# Side-chain swaps in a nanobody against the toxin RelE

This site on RelE, an addiction module toxin from Paenibacillus, posed a problem of mixed chemistry. Its helices and strands carried oily and aromatic side chains among charged ones, so a binder had to cover the nonpolar surface without stranding a charge away from water.

Target sequence: MFKVIVYEDDQGYSPFEKFYNELDEKARTDKSARGLIKKLNYCIGILSEGGTRAGEKFTKHIQGKLWELRPDDHRVFFFLWNGNHIVLLHSFRKETKKTPKAEIEKAQRELEDWVSRHGH

Starting nanobody: EVQLVESGGGLVQAGGSLRLSCAASGFTSSFYEAGWYRQAPGKQRVVVASIILKNLILYPDSVKGRFTISRDNAKNTVYLQMNSLKPEDTAVYYCAKGVSGIIGEEFHWGQGTQVTVSS

Predicted structure:
């Protein structure tokens, strides 16, 4: 099983943690948010067992080391790090078939920031 | 100083149950991972349960449905409920505690507690 880590910038801020905590709070009163957090947890569980070998139903390669996890209409960027770690970067809601370049560029900067501070 | 103390291990027959406890002190992170790992003789230490964020709990398939991790933040304690134990679950069980985003070393480990499951 891969160790799952959540990215933080050099100030301790995690975009994924913020997203997850807001979603969890919304799920207390919103059935749609409750369904999404359950699907998100399930997809992360699948990812933790198989990594990028979980198949195209769950993951898609984007560029270089960057991958996306595919819970429903949301995407979570991640990369494999240090042999057996998964680093979750940030999430966005996919409104079109193609992942926006801006989201990819943001995820690439997050990945590079992580690696610059923690090594490969 | 961060400290972890495991307890609750022992000898149990196959099909039995045990509850492990891990008392933690000194953690001040705004964001935590807590987990249980095990090491069987001659094998690498592997994760058997982890909590990430508020509600993100992960189990490997080998223990899913049998093991349950929980925490009591008021007591700064993490638990592992182990049900339907099998001889393959025989190992030293370690509590681990750290912060998300900290590289790879599982910053703090307890001394471990032996779990032995007889057939």
């Amino acid at each position: 099983m891969f160790k799952v880590i959540v990215y933080e910038d050099d100030q301790g801020y995690s975009p994924f943690e913020k997203f997850y905590n807001e979603l969890d709070e919304k799920a207390r009163t919103d059935k749609s948010a409750r369904g999404l957090i359950k699907k998100l947890n399930y997809c992360i569980g699948i990812l933790s067992e198989g990594g990028t070998r979980a198949g195209e139903k769950f993951t898609k390669h984007i560029q270089g080391k960057l991958w996306e996890l595919r819970p429903d209409d949301h995407r979570v960027f991640f990369f494999l790090w240090n042999g057996n770690h998964i680093v979750l970067l940030h999430s966005f809601r996919k409104e079109t078939k193609k992942t926006p370049k801006a989201e990819i560029e943001k995820a690439q900067r997050e990945l590079e920031d992580w690696v610059s501070r923690h090594g490969h | 100083e961060v400290q972890l103390v495991e307890s609750g291990g022992g000898l149990v027959q196959a099909g039995g149950s045990l509850r492990l406890s891990c008392a933690a002190s000194g953690f001040t992170s705004s964001f935590y991972e807590a987990g249980w790992y095990r090491q069987a003789p001659g094998k690498q230490r592997v994760v058997v349960a982890s909590i990430i964020l508020k509600n993100l709990i992960l189990y490997p398939d080998s223990v899913k449905g049998r093991f349950t991790i929980s925490r009591d933040n008021a007591k700064n304690t993490v638990y592992l409920q182990m049900n339907s134990l099998k001889p393959e679950d025989t190992a030293v069980y370690y509590c681990a505690k750290g912060v998300s985003g900290i590289i790879g070393e599982e910053f703090h480990w307890g001394q471990g507690t032996q779990v032995t499951v007889s057939s």

All structures and binding outcomes here were computed, not measured. Numbering runs sequentially along each chain, without an antibody scheme.

At the start, the nanobody's CDR2 loop lay against target helices and a strand, its CDR1 residue Glu33 formed a salt bridge with target Lys3, and its CDR3 reached target Trp81 and His118. Each design was built on and compared with the reference, the best design so far, initially this nanobody.

## p.Glu106Asp

The predicted effect of p.Glu106Asp on target engagement was negligible, and the reference stayed. Neither glutamate nor the shorter aspartate made steady contact with RelE from this CDR3 position.

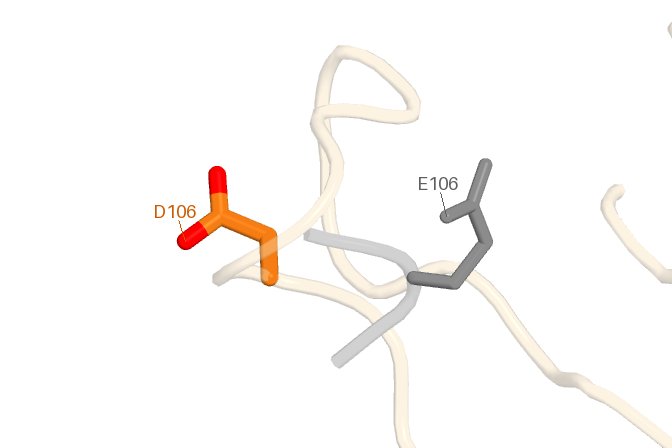
The p.Glu106Asp site, with the old side chain gray, the new one orange, and no target residue (blue in close-ups) near enough to draw. These views use one predicted model apiece and draw its polar contacts as dashes; some don't hold up in repeat predictions, and the text doesn't count them.

## p.Glu106Ser

The computed binding call for p.Glu106Ser was no change, so the swap was dropped. Serine removed the charge and likewise had no steady partner. Binder Ile103 lost its packing against target His118, apparently at little cost.

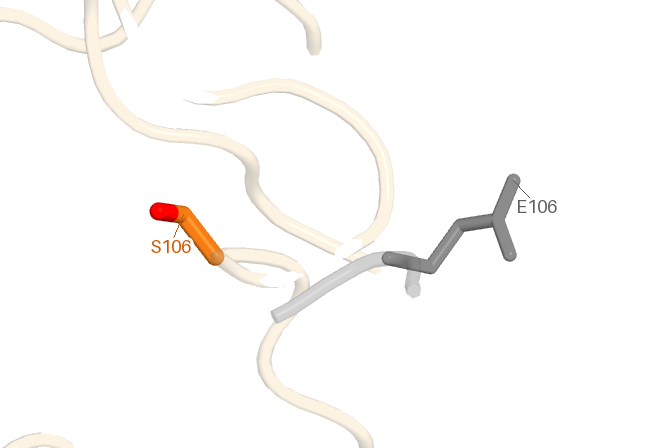
The p.Glu106Ser site, with no target residue close enough to show.

## p.Leu53Pro

The prediction flagged p.Leu53Pro for a large affinity loss, and it was rejected. In CDR2, leucine had nestled among target Val6, Phe16, Glu17 and Tyr20. The variant could not be placed reliably, but proline probably filled less of this largely nonpolar patch and constrained the backbone.

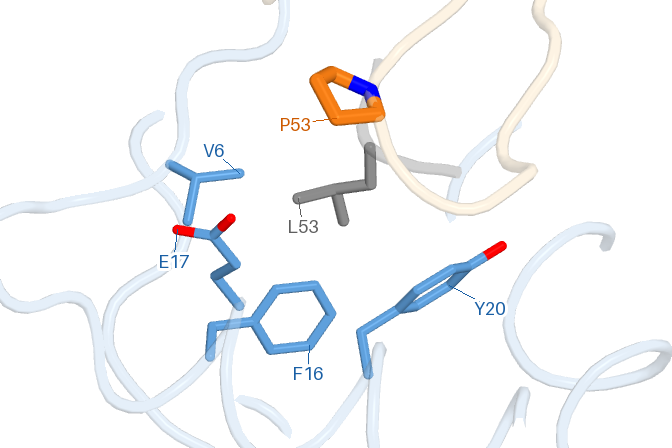
The p.Leu53Pro swap on the earlier pose, with target Val6, Phe16, Glu17 and Tyr20.

## p.Phe31Lys and p.Leu53Ser

As far as modelled binding went, p.Phe31Lys with p.Leu53Ser was detrimental, and the pair was set aside. Binder Phe31, in CDR1, had lacked a steady partner, whereas small, polar serine replaced the leucine against target Phe16 and Tyr20. Lost packing was plausible, though with two swaps and no dependable pose the cause stayed open.

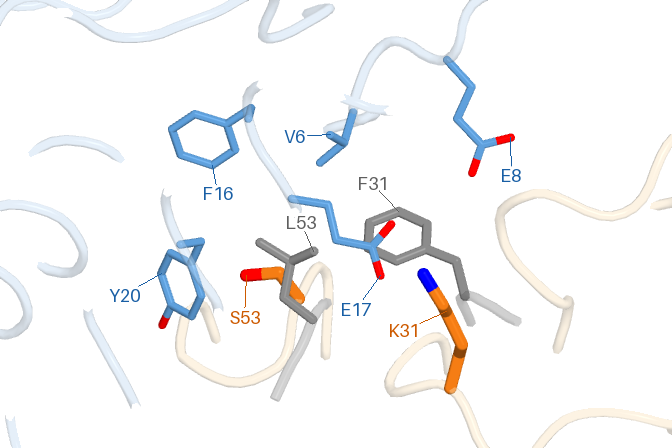
Both p.Phe31Lys and p.Leu53Ser on the earlier pose, with target Val6, Glu8, Phe16, Glu17 and Tyr20.

## p.Asn55Leu and p.Tyr59Leu

What p.Asn55Leu and p.Tyr59Leu did was sharply reduce predicted binding, so neither was kept. Binder Asn55 had hydrogen-bonded to target Asp24 and made a backbone hydrogen bond with target Asn41, while binder Tyr59 only grazed target Met1 and Glu49. The new pose was uncertain, but leucine's side chain cannot hydrogen-bond to aspartate, which may have contributed.

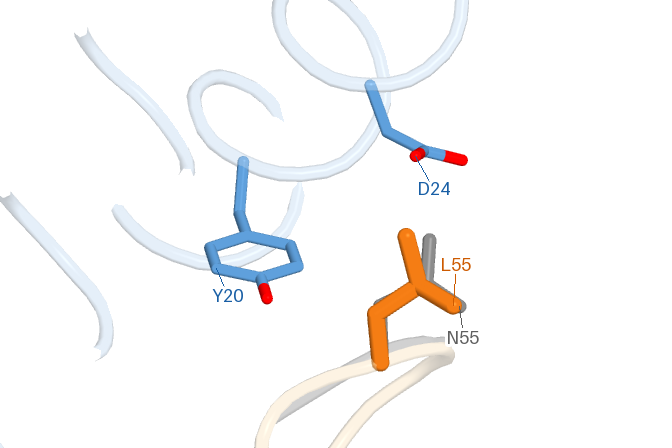
The p.Asn55Leu swap beside target Tyr20 and Asp24.

## p.Ile52Leu and p.Ile102Val

With p.Ile52Leu and p.Ile102Val, predicted engagement was comparable to the reference, which stood. Leucine preserved the nonpolar contact between binder position 52 and target Val4. Binder position 102 merely traded a light touch on target Ile5 for one on His118.

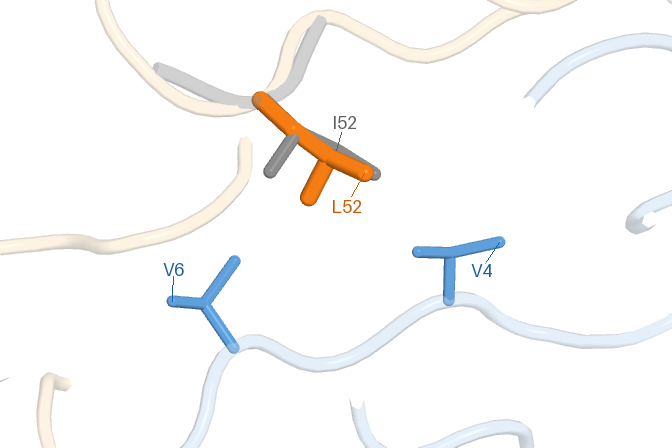
The p.Ile52Leu swap beside target Val4 and Val6.

## p.Asn55Phe and p.Leu58Arg

The computed call for p.Asn55Phe with p.Leu58Arg was a large binding loss, and both were discarded. No reliable pose emerged. Phenylalanine removed the hydrogen-bond donor facing target Asp24, and arginine put a charge where leucine had covered target Val4 and Ile44. Either could have been responsible.

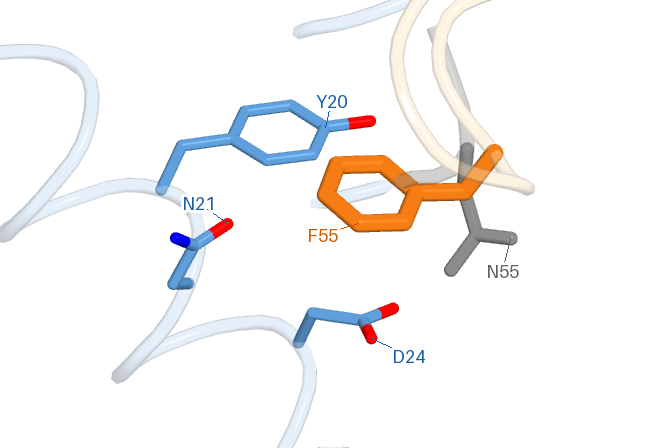
The p.Asn55Phe swap on the earlier pose, with target Tyr20, Asn21 and Asp24.

## p.Leu53Phe

The flag on p.Leu53Phe was a steep drop in predicted affinity, leaving the reference unchanged. Leucine's contacts with target Val6, Phe16, Glu17 and Tyr20 gave way to an uncertain pose. Phenylalanine is also hydrophobic, which suggested that size and shape mattered here.

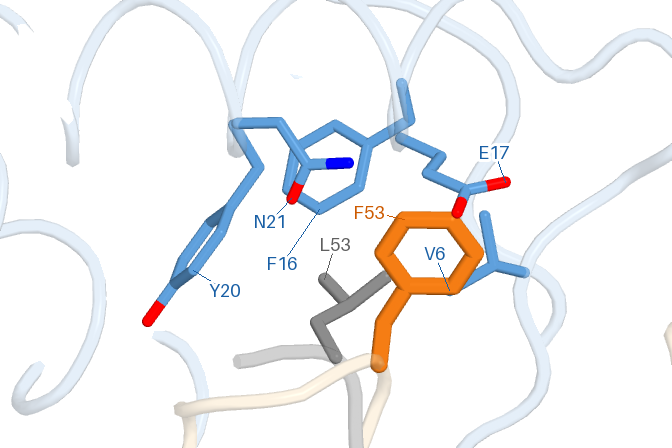
The p.Leu53Phe swap on the earlier pose, with target Val6, Phe16, Glu17, Tyr20 and Asn21.

## p.Ile103Tyr

For predicted binding, p.Ile103Tyr was neutral and was not retained. Isoleucine had rested on target Trp81 and His118, whereas tyrosine lay against target Lys3 and His85, perhaps an even trade.

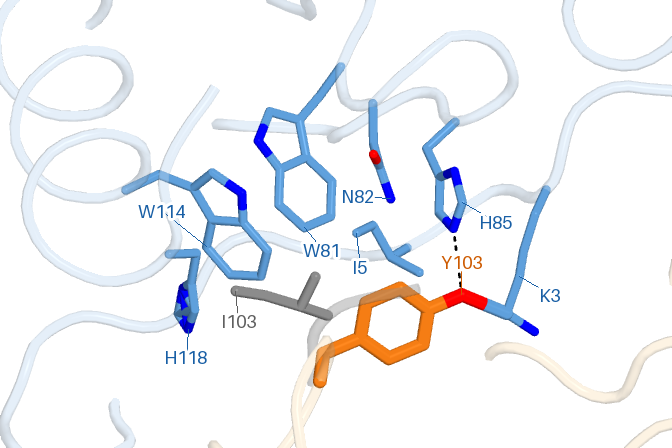
The p.Ile103Tyr swap among target residues including Lys3, Trp81, His85 and His118.

## p.Lys54His

What p.Lys54His did was greatly weaken modelled binding, so it was dropped. The CDR2 lysine had leaned against target Asp24, and the variant had no trustworthy placement. Shorter and mostly uncharged, histidine may have suited that acidic neighbour less well.

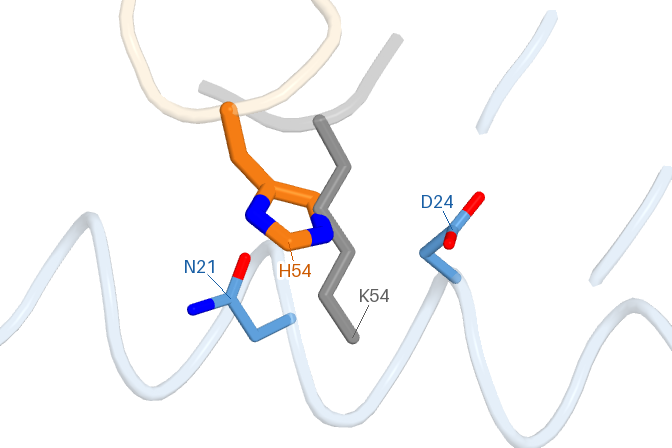
The p.Lys54His swap on the earlier pose, with target Asn21 and Asp24.

## p.Gly101Leu and p.Ile102Leu

Together, p.Gly101Leu and p.Ile102Leu had little effect on predicted engagement, and the reference held. Binder Gly101 had brushed target Val6 and Trp114, but leucine found no steady partner there. Binder position 102 went from skimming target Ile5 to skimming Ile5, Val6 and Trp81, still without firm packing.

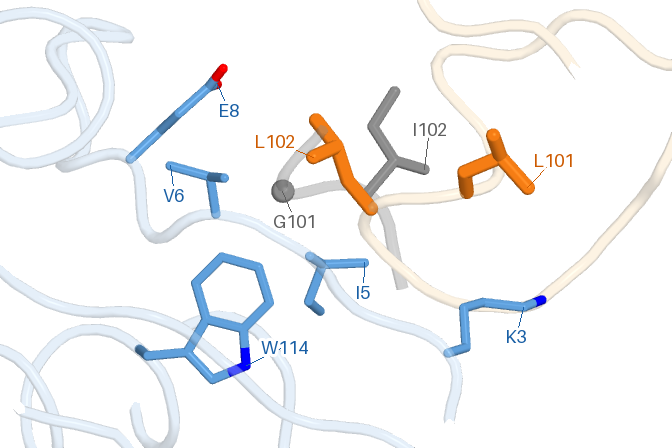
Both p.Gly101Leu and p.Ile102Leu, with target Lys3, Ile5, Val6, Glu8 and Trp114.

## p.Ile103Pro

The computed binding call for p.Ile103Pro was a gain, and this design became the reference. Isoleucine's packing against target Trp81 and His118 shrank to a glancing contact with His118, so the contacts did not explain the result. Proline may have stiffened CDR3 in a useful shape.

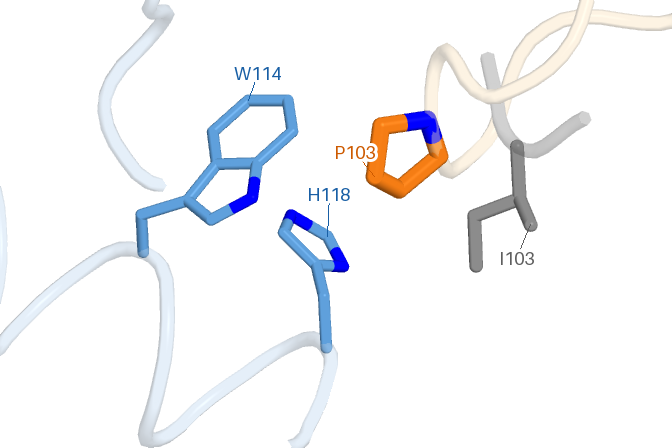
The p.Ile103Pro swap beside target Trp114 and His118.

## p.Phe31Lys and p.Val99Arg

The pair p.Phe31Lys and p.Val99Arg was flagged for a predicted affinity gain and joined Pro103 in the reference. Binder Phe31 had made no steady contact, and binder Val99 had only grazed target Val4. Both new side chains formed salt bridges with target Glu8, and the lysine also hydrogen-bonded to the backbone of target Gly12. Elsewhere, binder Asn55 gained packing against target Asp24. Charge pairing probably helped, though neither swap was tested alone.

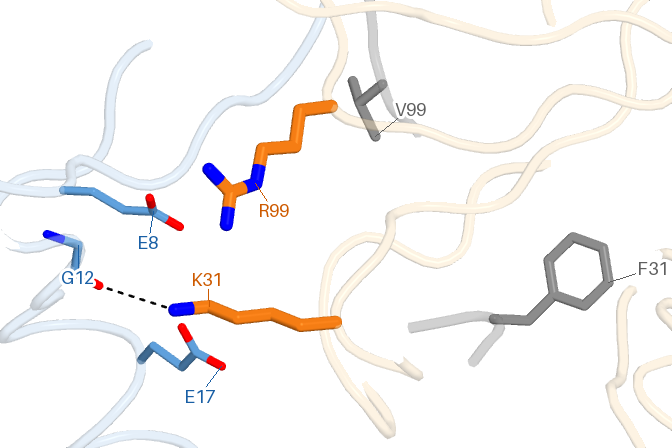
Both p.Phe31Lys and p.Val99Arg, with target Glu8, Gly12 and Glu17.

## p.Lys31Tyr and p.Leu53Tyr

As far as predicted binding went, p.Lys31Tyr with p.Leu53Tyr was strongly detrimental, and neither was carried forward. One tyrosine removed a charge paired with target Glu8, and the other may have crowded leucine's place by target Phe16 and Tyr20. The pose was unresolved, and the two effects could not be separated.

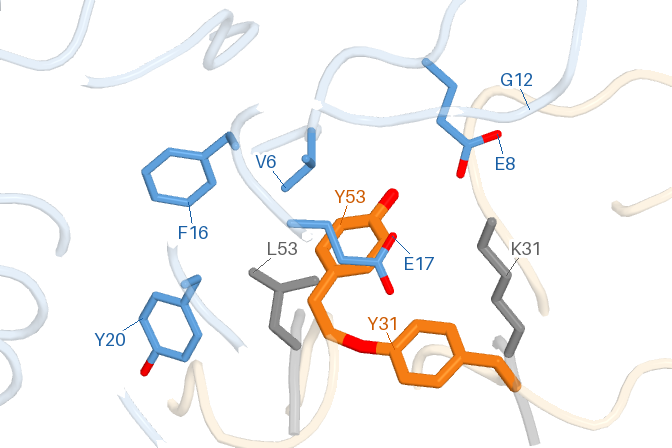
Both p.Lys31Tyr and p.Leu53Tyr on the earlier pose, with target residues including Glu8, Gly12, Phe16 and Tyr20.

## p.Ile102Lys and p.Gly104Glu

What p.Ile102Lys and p.Gly104Glu did was greatly boost predicted binding, and both entered the reference. Binder Ile102 had by now settled against target Trp114 and His118, whereas lysine only brushed target Ile5 and Glu8. Binder Gly104 had lacked a steady partner, but glutamate lay against target Lys3 and His85 and hydrogen-bonded to the histidine.

An acid plausibly suited that basic corner, although the credit belonged to the pair. Other contacts shifted too: binder Val47, Ile52 and Leu58 gained packing against target Lys3, Val4 and Met1, respectively, while binder Asn55 lost its packing against target Asp24 and a backbone hydrogen bond with target Tyr20.

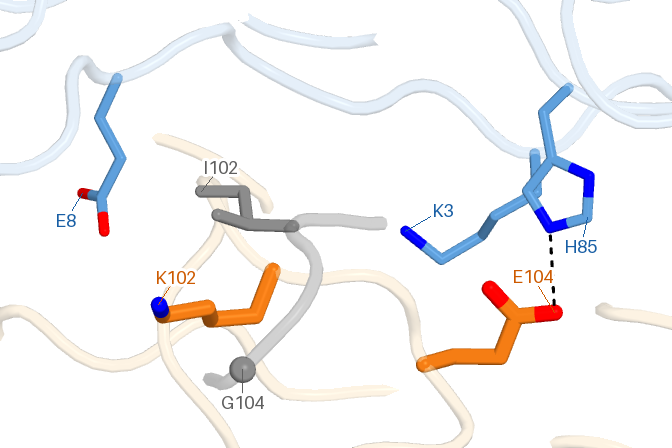
Both p.Ile102Lys and p.Gly104Glu, with target Lys3, Glu8 and His85.

## p.Leu58Val and p.Arg99Pro

With p.Leu58Val and p.Arg99Pro, modelled engagement was comparable to the reference, which was kept. Leucine had covered target Met1, Val4 and Ile44, while the shorter valine only skimmed Val4, Ile44 and Ser48. Proline gave up the salt bridge to target Glu8. Changes elsewhere may have compensated: binder Ile52 reached target Val6, binder Asn55 regained its lost contacts, and binder Asp61 no longer sat near the like charge of target Glu49.

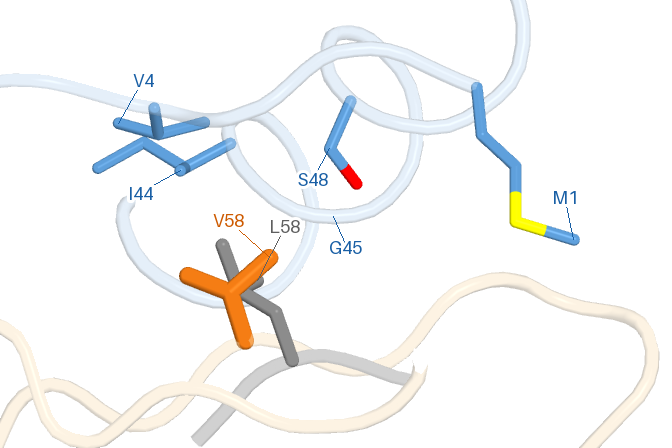
The p.Leu58Val swap beside target Met1, Val4, Ile44, Gly45 and Ser48.

## The overall best design

The best design carried p.Phe31Lys, p.Val99Arg, p.Ile102Lys, p.Ile103Pro and p.Gly104Glu. Its predicted binding was far better than the start's, and its interface was confidently modelled.

Its sequence: EVQLVESGGGLVQAGGSLRLSCAASGFTSSKYEAGWYRQAPGKQRVVVASIILKNLILYPDSVKGRFTISRDNAKNTVYLQMNSLKPEDTAVYYCAKGRSGKPEEEFHWGQGTQVTVSS

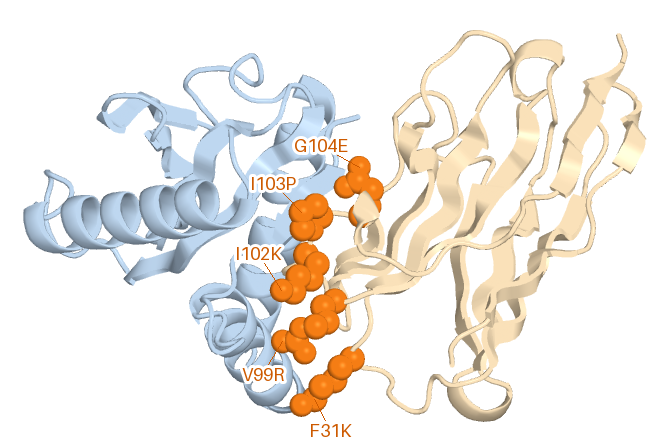
The whole complex, with the target pale blue, the binder pale orange and side chains that differ from the start as orange spheres.

## What RelE wanted from a binder

The predictions favored preserving the core of CDR2: a leucine at binder position 53 against target Phe16 and Tyr20, lysine over histidine at 54, and probably a hydrogen-bonding asparagine at 55 facing target Asp24. Aliphatic side chains at binder positions 52, 56 and 58 covered target Val4 and Ile44, with conservative swaps tolerated at 52 and 58.

Around that core, they favored complementary charge, with binder Glu33 and Glu104 near target Lys3 and a basic side chain near target Glu8, though binder Arg99 appeared replaceable. They also favored proline at binder position 103, which ended up against target Trp81, Trp114 and His118.

The clearest things to avoid were proline or phenylalanine at binder position 53 and histidine at 54. Paired swaps also cautioned against serine or tyrosine at 53, hydrophobic residues at 55 and arginine at 58.